# Mutating a nanobody against Cohaesibacter Cas2

The target, CRISPR-associated protein Cas2 from Cohaesibacter: MARNLHISYDLSKPGQNYSGLIDAIKSLGAWAHINESFWFVNCSKSPREVCDALQKHLDSNDSIYVVDAKNNVAAWNNLSDEVSSFVRDNWSI

The starting nanobody, numbered sequentially along its chain: EVQLVESGGGLVQTGDSLRLSCAASGSIFSINAMAWFRQAPGKQRELVARVTRRGSTYYADFAKVRFTISRDTAKQTVYLQMSSLRPEDTAVYYCAVLVDARDYWGQGTQVTVSS

The predicted pose of the binder on its target:
């Protein structure tokens, strides 16, 4: 079942070479690079599955946030506790 | 595109201090992180220090005590304050900035520490 995913990241390490992350995003499915650090991808993976797959190209200093615009679901890694709590507390179902 | 201009290198004596500057210009909406690297003759380029947009810093072990990285967000400039310089600090020092997932590098500035 296809999903309309929005992928956003905040990367922290000059010289790390994040080309693997970019290749992995493009490999998920049909893609568009919407803005700096923001992508559209149409694929069957859930936001949590995408966060898990992309995390191997990131570390704990890099954050990622993925939204399934079709199904009102989000997942993320390495956001601050404050931001994470705010999103959970204010998410409308 | 982003252009980087390093300055502040030169010849100094053991025990001296030196402040390197790197100014970023061009089509920059946001710089995620800035860093200093160095490369001595015959050696691999190595990280000296980095600083993120939020101000978090990281230092290589050899730099933790003697070097301080800082940034001036208004000027889009990163600094490296080097103190108690030693001959082994002799290298070309490179500025690097991360914009989105892409790195931009300066041309480097020579630091030479004589005994």
């Amino acid at each position: 079942m296809a999903r309309n995913l929005h992928i956003s990241y905040d990367l922290s390490k000059p010289g790390q070479n994040y080309s693997g992350l970019i290749d992995a995003i493009k490999s998920l499915g049909a893609w568009a690079h919407i803005n700096e650090s923001f992508w559209f991808v149409n694929c069957s993976k859930s936001p949590r599955e995408v966060c898990d797959a992309l995390q191997k190209h990131l570390d704990s200093n890099d954050s990622i946030y993925v939204v399934d615009a079709k199904n009102n679901v989000a997942a993320w890694n390495n956001l601050s506790d404050e931001v994470s709590s705010f999103v959970r507390d204010n998410w409308s179902i | 595109e982003v252009q980087l201009v390093e300055s502040g290198g030169g010849l100094v004596q053991t025990g001296d201090s030196l402040r390197l500057s790197c100014a970023a210009s061009g089509s920059i909406f946001s710089i995620n992180a800035m860093a200093w690297f160095r490369q001595a003759p015959g050696k691999q380029r190595e990280l000296v220090a980095r600083v993120t947009r939020r101000g978090s810093t990281y230092y290589a072990d050899f730099a933790k005590v003697r070097f301080t990285i800082s940034r001036d967000t208004a000027k889009q400039t990163v600094y490296l304050q080097m103190s108690s310089l030693r001959p082994e600090d002799t290298a070309v020092y490179y500025c690097a900035v991360l914009v989105d997932a892409r790195d931009y590098w300066g041309q480097g500035t020579q630091v030479t520490v004589s005994s």

All structures here were modelled, so every effect on binding is a prediction, not a measurement.

## CDR3 and CDR1 near the target's Pro14

The first round changed the nanobody's Asp103 to Ser. This CDR3 aspartate lay against the target's Pro14 and hydrogen bonded to the backbone of Gly15. Predicted binding was sharply reduced, and the starting design stayed the current lead. The variant could not be placed reliably on the target; perhaps the shorter side chain gave too little support in this setting.

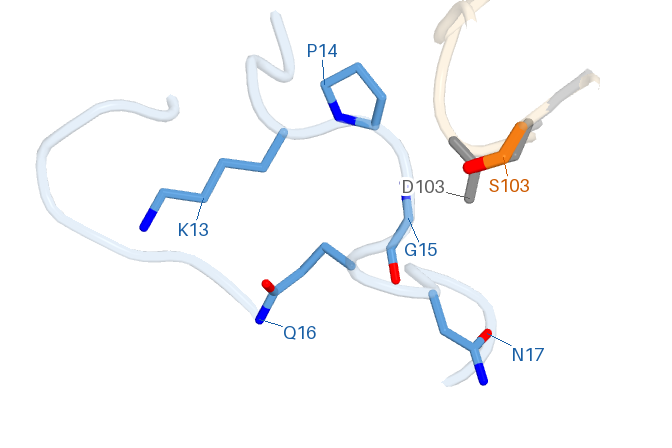
Asp103 to Ser, overlaid on the earlier pose near Pro14 and Gly15, with the old side chain gray, the new one orange and target residues blue. Here and below, any dashes link polar atoms that lie close in one sampled model; some don't hold up in repeat predictions, and the text doesn't count them.

Round 2 combined Met34 to Leu and Ala35 to Leu in CDR1 with Val99 to Thr in CDR3. Ala35 rested on the target's Pro14, which Met34 only grazed, and Val99 brushed Glu36. The calculation strongly disfavored the combination and found no dependable pose. Crowding at Pro14 was plausible, but the mutations could not be judged separately.

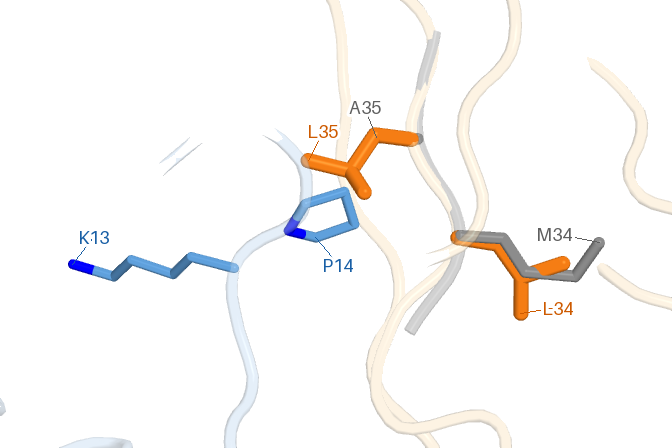
Ala35 to Leu and Met34 to Leu, overlaid on the earlier pose beside the target's Lys13 and Pro14.

Next came Asn32 to Lys, at a CDR1 residue that hydrogen bonded to the backbone of the target's Leu11. The variant was a much poorer predicted binder, with an uncertain placement. A short amide suits an exposed backbone group, and the long, flexible lysine probably could not reproduce that geometry.

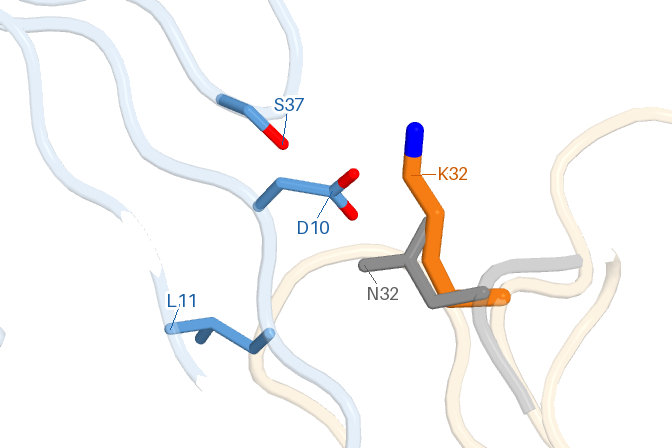
Asn32 to Lys, with the target's Asp10, Leu11 and Ser37.

Round 4 brought Phe29 to Ser, Leu98 to Asn and Val99 to Pro. Phe29 and Val99 only skimmed the target's Glu36, whereas Leu98 nestled against Leu11, Ser12, Lys13, Pro14 and Tyr18. Predicted affinity was far lower, and no convincing complex emerged. Losing a well-packed hydrophobic residue was one likely cost, though proline could also have distorted CDR3.

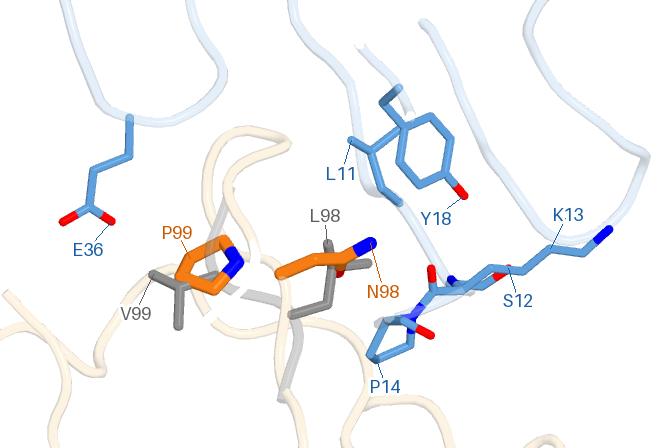
Leu98 to Asn and Val99 to Pro, with the target's Leu11 to Pro14, Tyr18 and Glu36.

## CDR1 and CDR2 along the target's loops

In round 5 the mutation was Ser30 to Asn, at a CDR1 position with no consistent contact with the target. The modelled interface deteriorated. The asparagine made only glancing contact with the target's Glu36 and Ser37, which did not explain the loss.

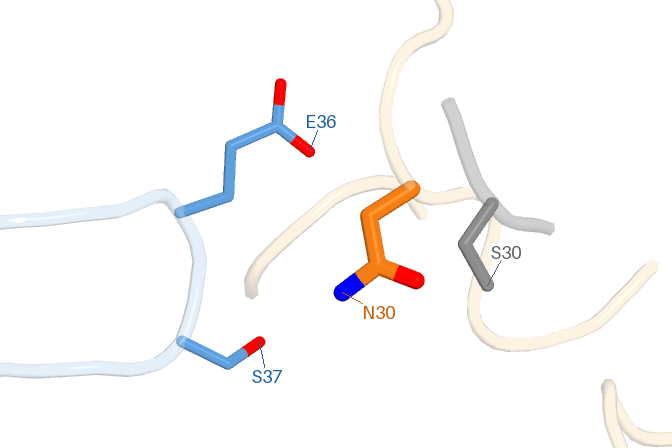
Ser30 to Asn, near the target's Glu36 and Ser37.

Round 6 tested Ala35 to Leu alone, replacing the methyl group that sat against the target's Pro14. Predicted binding was greatly reduced, and the model settled on no clear pose. This mutation was therefore enough to account for round 2. The proline ring probably sat too close to leave room for a branched side chain.

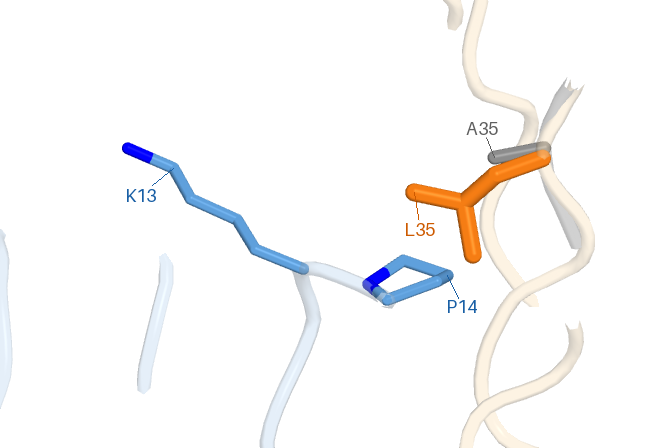
Ala35 to Leu, overlaid on the earlier pose next to the target's Lys13 and Pro14.

Arg50 to Trp followed, in CDR2. The arginine lay against the target's Lys13, bringing like charges close together. This variant was heavily disfavored by the calculation and lacked a trustworthy pose. Arginine's long, flexible chain may have offered a fit that a rigid indole could not, outweighing any relief from repulsion.

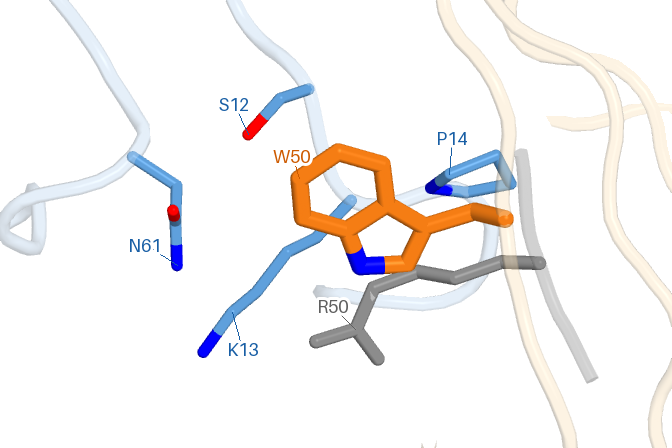
Arg50 to Trp, with the target's Ser12, Lys13, Pro14 and Asn61.

Round 8 joined Ala33 to Tyr, Arg53 to Lys and Val97 to Leu. Ala33 packed against the target's Ser12 and Pro14, Arg53 formed a salt bridge with Asp10, and Val97 just reached Pro14. The result was a far poorer predicted binder whose position was unresolved. Added bulk near Pro14 or a weakened salt bridge could each have contributed.

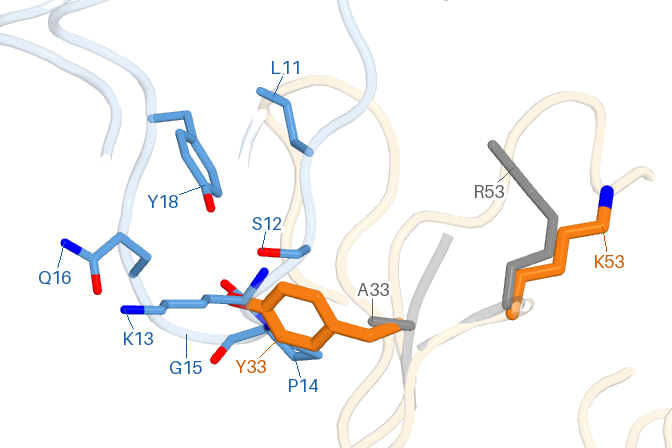
Ala33 to Tyr and Arg53 to Lys, overlaid on the earlier pose with the target's Leu11 to Gln16 and Tyr18.

## CDR3 and the target's Tyr9, Glu36 and Ser37

Round 9 introduced Arg50 to Pro, Leu98 to Ser and Asp100 to Pro. Arg50 lay along the target's Lys13, and Leu98 against Leu11 to Pro14 and Tyr18. Asp100 hydrogen bonded to Tyr9 and to Ser37, including its backbone, while packing against Tyr9 and Glu36. Predicted affinity was much lower, with no reliable binding mode. Lost packing and the backbone constraints of proline were both possible causes.

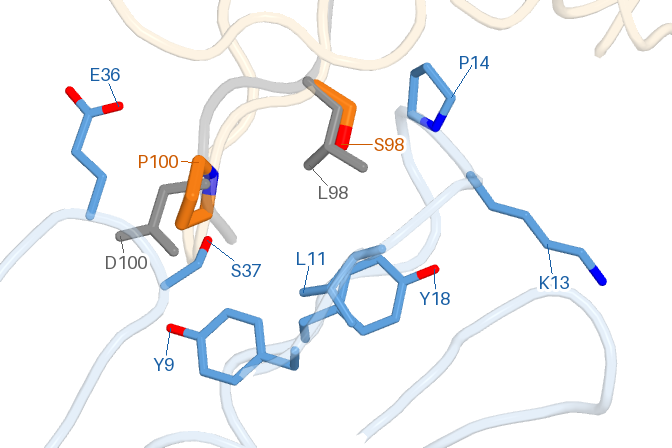
Asp100 to Pro and Leu98 to Ser, overlaid on the earlier pose with the target's Tyr9, Pro14, Tyr18, Glu36 and Ser37.

Asp100 to Gly, in round 10, removed the side chain that hydrogen bonded to the target's Tyr9 and Ser37 and lay against Glu36. The modelled interface improved, and this variant became the current lead. Gly100 only brushed Tyr9, Leu11, Glu36 and Ser37, but its neighbor Val99 now packed against Glu36. Removing a negative charge beside that glutamate may have helped, as may the extra room and backbone freedom. A hydrogen bond does not always repay the cost of burying a charged group.

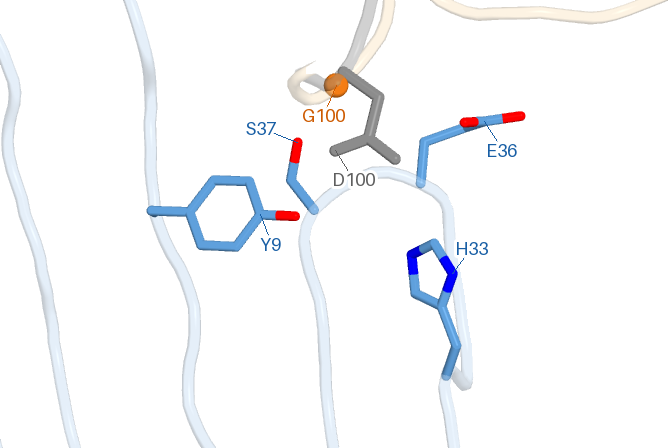
Asp100 to Gly, with the target's Tyr9, His33, Glu36 and Ser37.

Round 11 changed the new Gly100 to Leu, at the spot lightly touching the target's Tyr9, Leu11, Glu36 and Ser37. Predicted binding was reduced by a wide margin, and the pose became uncertain. Since leucine is also uncharged, removing the charge was evidently not sufficient; small size or flexibility probably mattered too.

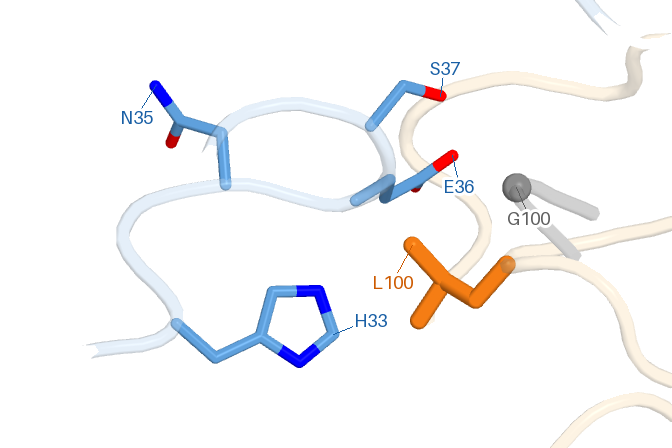
Gly100 to Leu, with the target's His33, Asn35, Glu36 and Ser37.

Val97 to Leu was then tried by itself, at a CDR3 residue in marginal contact with the target's Pro14. The calculation strongly disfavored it and gave no dependable complex. So slight a contact did not explain this, although valine may have helped shape the base of CDR3.

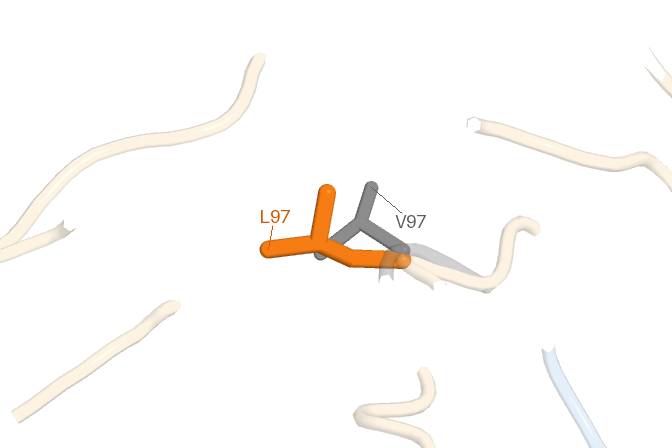
Val97 to Leu, overlaid on the earlier pose, with no target residue close enough to be drawn.

Round 13 combined Asn32 to Gln, Gly100 to Asp and Asp103 to Asn. Asn32 bonded to the target's Leu11 backbone, Gly100 skimmed the patch around Ser37, and Asp103 met Pro14 and the Gly15 backbone. Predicted affinity was lower than the current lead's. Gln32 bonded to Ser37 instead, Asp100 to Tyr9, His33 and Ser37, and Asn103 to the backbones of Gly15 and Gln16. Meanwhile, Leu98 lost its packing on Ser12, as did Val99 on Glu36. The new hydrogen bonds apparently did not compensate, consistent with round 10, though no single mutation could be blamed.

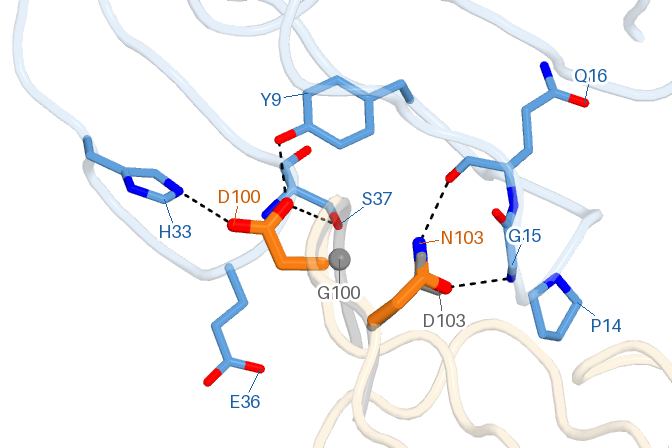
Gly100 to Asp and Asp103 to Asn, with the target's Tyr9, Gly15, Gln16, His33 and Ser37.

In round 14 the mutations were Phe29 to Tyr, Leu98 to Lys and Ala101 to Met. In the current lead, Phe29 rested on the target's Glu36, Leu98 on Leu11 to Pro14 and Tyr18, and Ala101 on Tyr9 and Ile22. The variant was a much poorer predicted binder and could not be positioned with confidence. Burying a charge at 98 or overfilling the space at 101 might explain it.

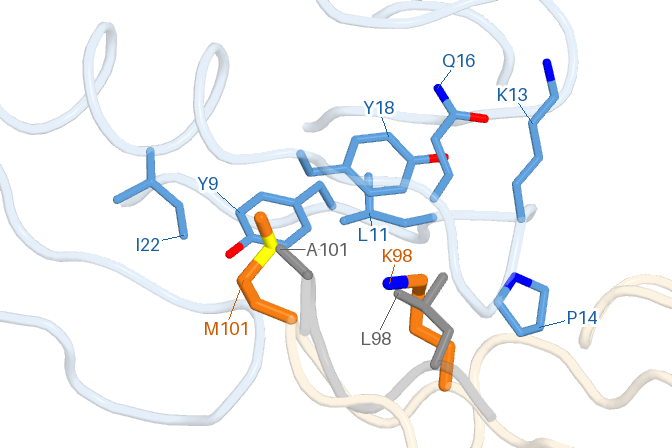
Leu98 to Lys and Ala101 to Met, with the target's Tyr9, Leu11, Pro14, Tyr18 and Ile22.

## Around the target's Asp10 to Gly15

Round 15 reversed a charge with Arg50 to Glu, where the arginine ran alongside the target's Lys13. Predicted binding was severely reduced, and no credible pose was found. Opposite charges might have been expected to attract, but together with round 7 this suggested that arginine's reach and packing mattered more than the nearby like charge.

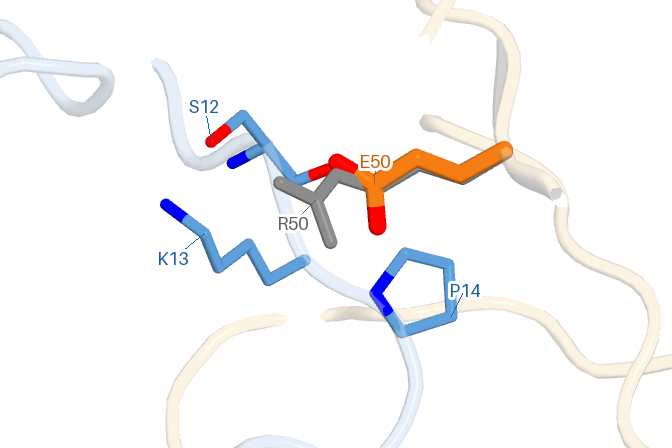
Arg50 to Glu, overlaid on the earlier pose beside the target's Ser12, Lys13 and Pro14.

Round 16 brought together Thr52 to His, Arg53 to Lys and Asp103 to Ser. Thr52 grazed the target's Ser12, Arg53 paired with Asp10, and Asp103 contacted Pro14 and the Gly15 backbone. Predicted affinity was higher, and all three mutations joined Gly100 in the current lead.

His52 hydrogen bonded to Asp10 and packed against Ser12, while Lys53 kept only faint contact with Asp10. Ser103 retained the bond to Gly15. Elsewhere, Asn32 gained a hydrogen bond to Asp10 and Ala101 reached Tyr18, though Ala33 lost its packing on Ser12. The reorganized bonding around Asp10 may have driven the gain, but no mutation was isolated. Asp103 to Ser had been strongly disfavored alone in round 1, so its effect seemed to depend on the surrounding sequence.

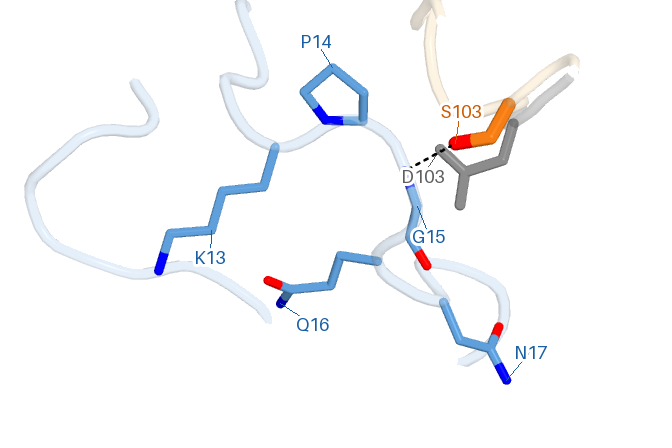
Asp103 to Ser, with the target's Lys13, Pro14, Gly15, Gln16 and Asn17.

Round 17 made the single change Ala33 to Tyr, where the alanine rested on the target's Pro14. The modelled interface deteriorated greatly. Tyr33 packed against Leu11, Ser12 and Pro14, Arg50 gained a bond to the Ser12 backbone, and His52 packed against Asp10. However, Asn32 lost its hydrogen bonds to Asp10 and the Leu11 backbone, and Arg50 no longer packed on Lys13. The large ring probably gained its own contacts by displacing those of its neighbors.

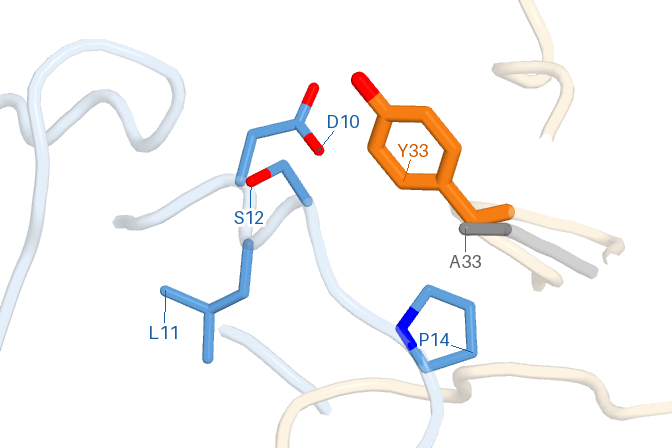
Ala33 to Tyr, with the target's Asp10, Leu11, Ser12 and Pro14.

## The whole interface

The best design came from round 16 and carried Thr52 to His, Arg53 to Lys, Asp100 to Gly and Asp103 to Ser. It was a far better predicted binder than the starting nanobody, although its interface was modelled with only moderate confidence.

Its sequence: EVQLVESGGGLVQTGDSLRLSCAASGSIFSINAMAWFRQAPGKQRELVARVHKRGSTYYADFAKVRFTISRDTAKQTVYLQMSSLRPEDTAVYYCAVLVGARSYWGQGTQVTVSS

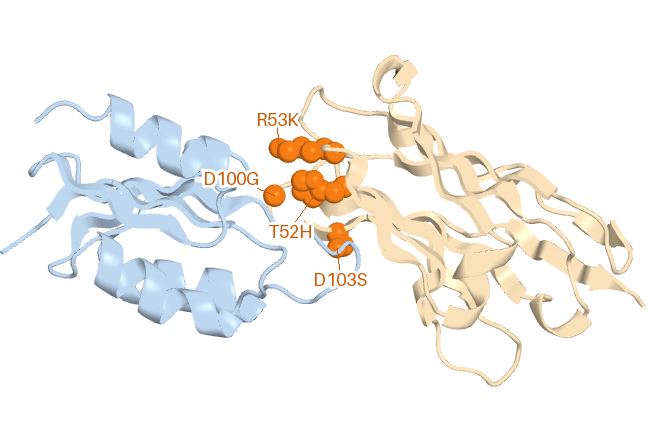
The final complex, with the target pale blue, the nanobody pale orange and the side chains that differ from the start as orange spheres.

The predictions favored a close fit around the target's loop from Leu11 to Gly15. The nanobody's small Ala33 and Ala35, with framework Phe37, accommodated Pro14. Hydrophobic Leu98 covered the loop and Tyr18, although it was only ever replaced alongside other residues. Long, flexible Arg50 packed against Lys13 and Pro14, while Ser103 hydrogen bonded to the Gly15 backbone and framework Trp105 rested on that glycine.

The target's Asp10 drew hydrogen bonds from Asn32 and His52 and a salt bridge from Arg54, with Asn32 also holding the Leu11 backbone. In CDR3, the calculation preferred glycine at 100, with Val99 against the target's Glu36 and compact Ala101 against Tyr9, Tyr18 and Ile22.

The predictions argued against bulk at nanobody positions 33, 35 and 100, a longer side chain at 32 or 97, asparagine at 30, and tryptophan or glutamate at 50. Overall, they favored small residues where the surfaces met closely, and polar contacts that left the neighboring packing largely intact.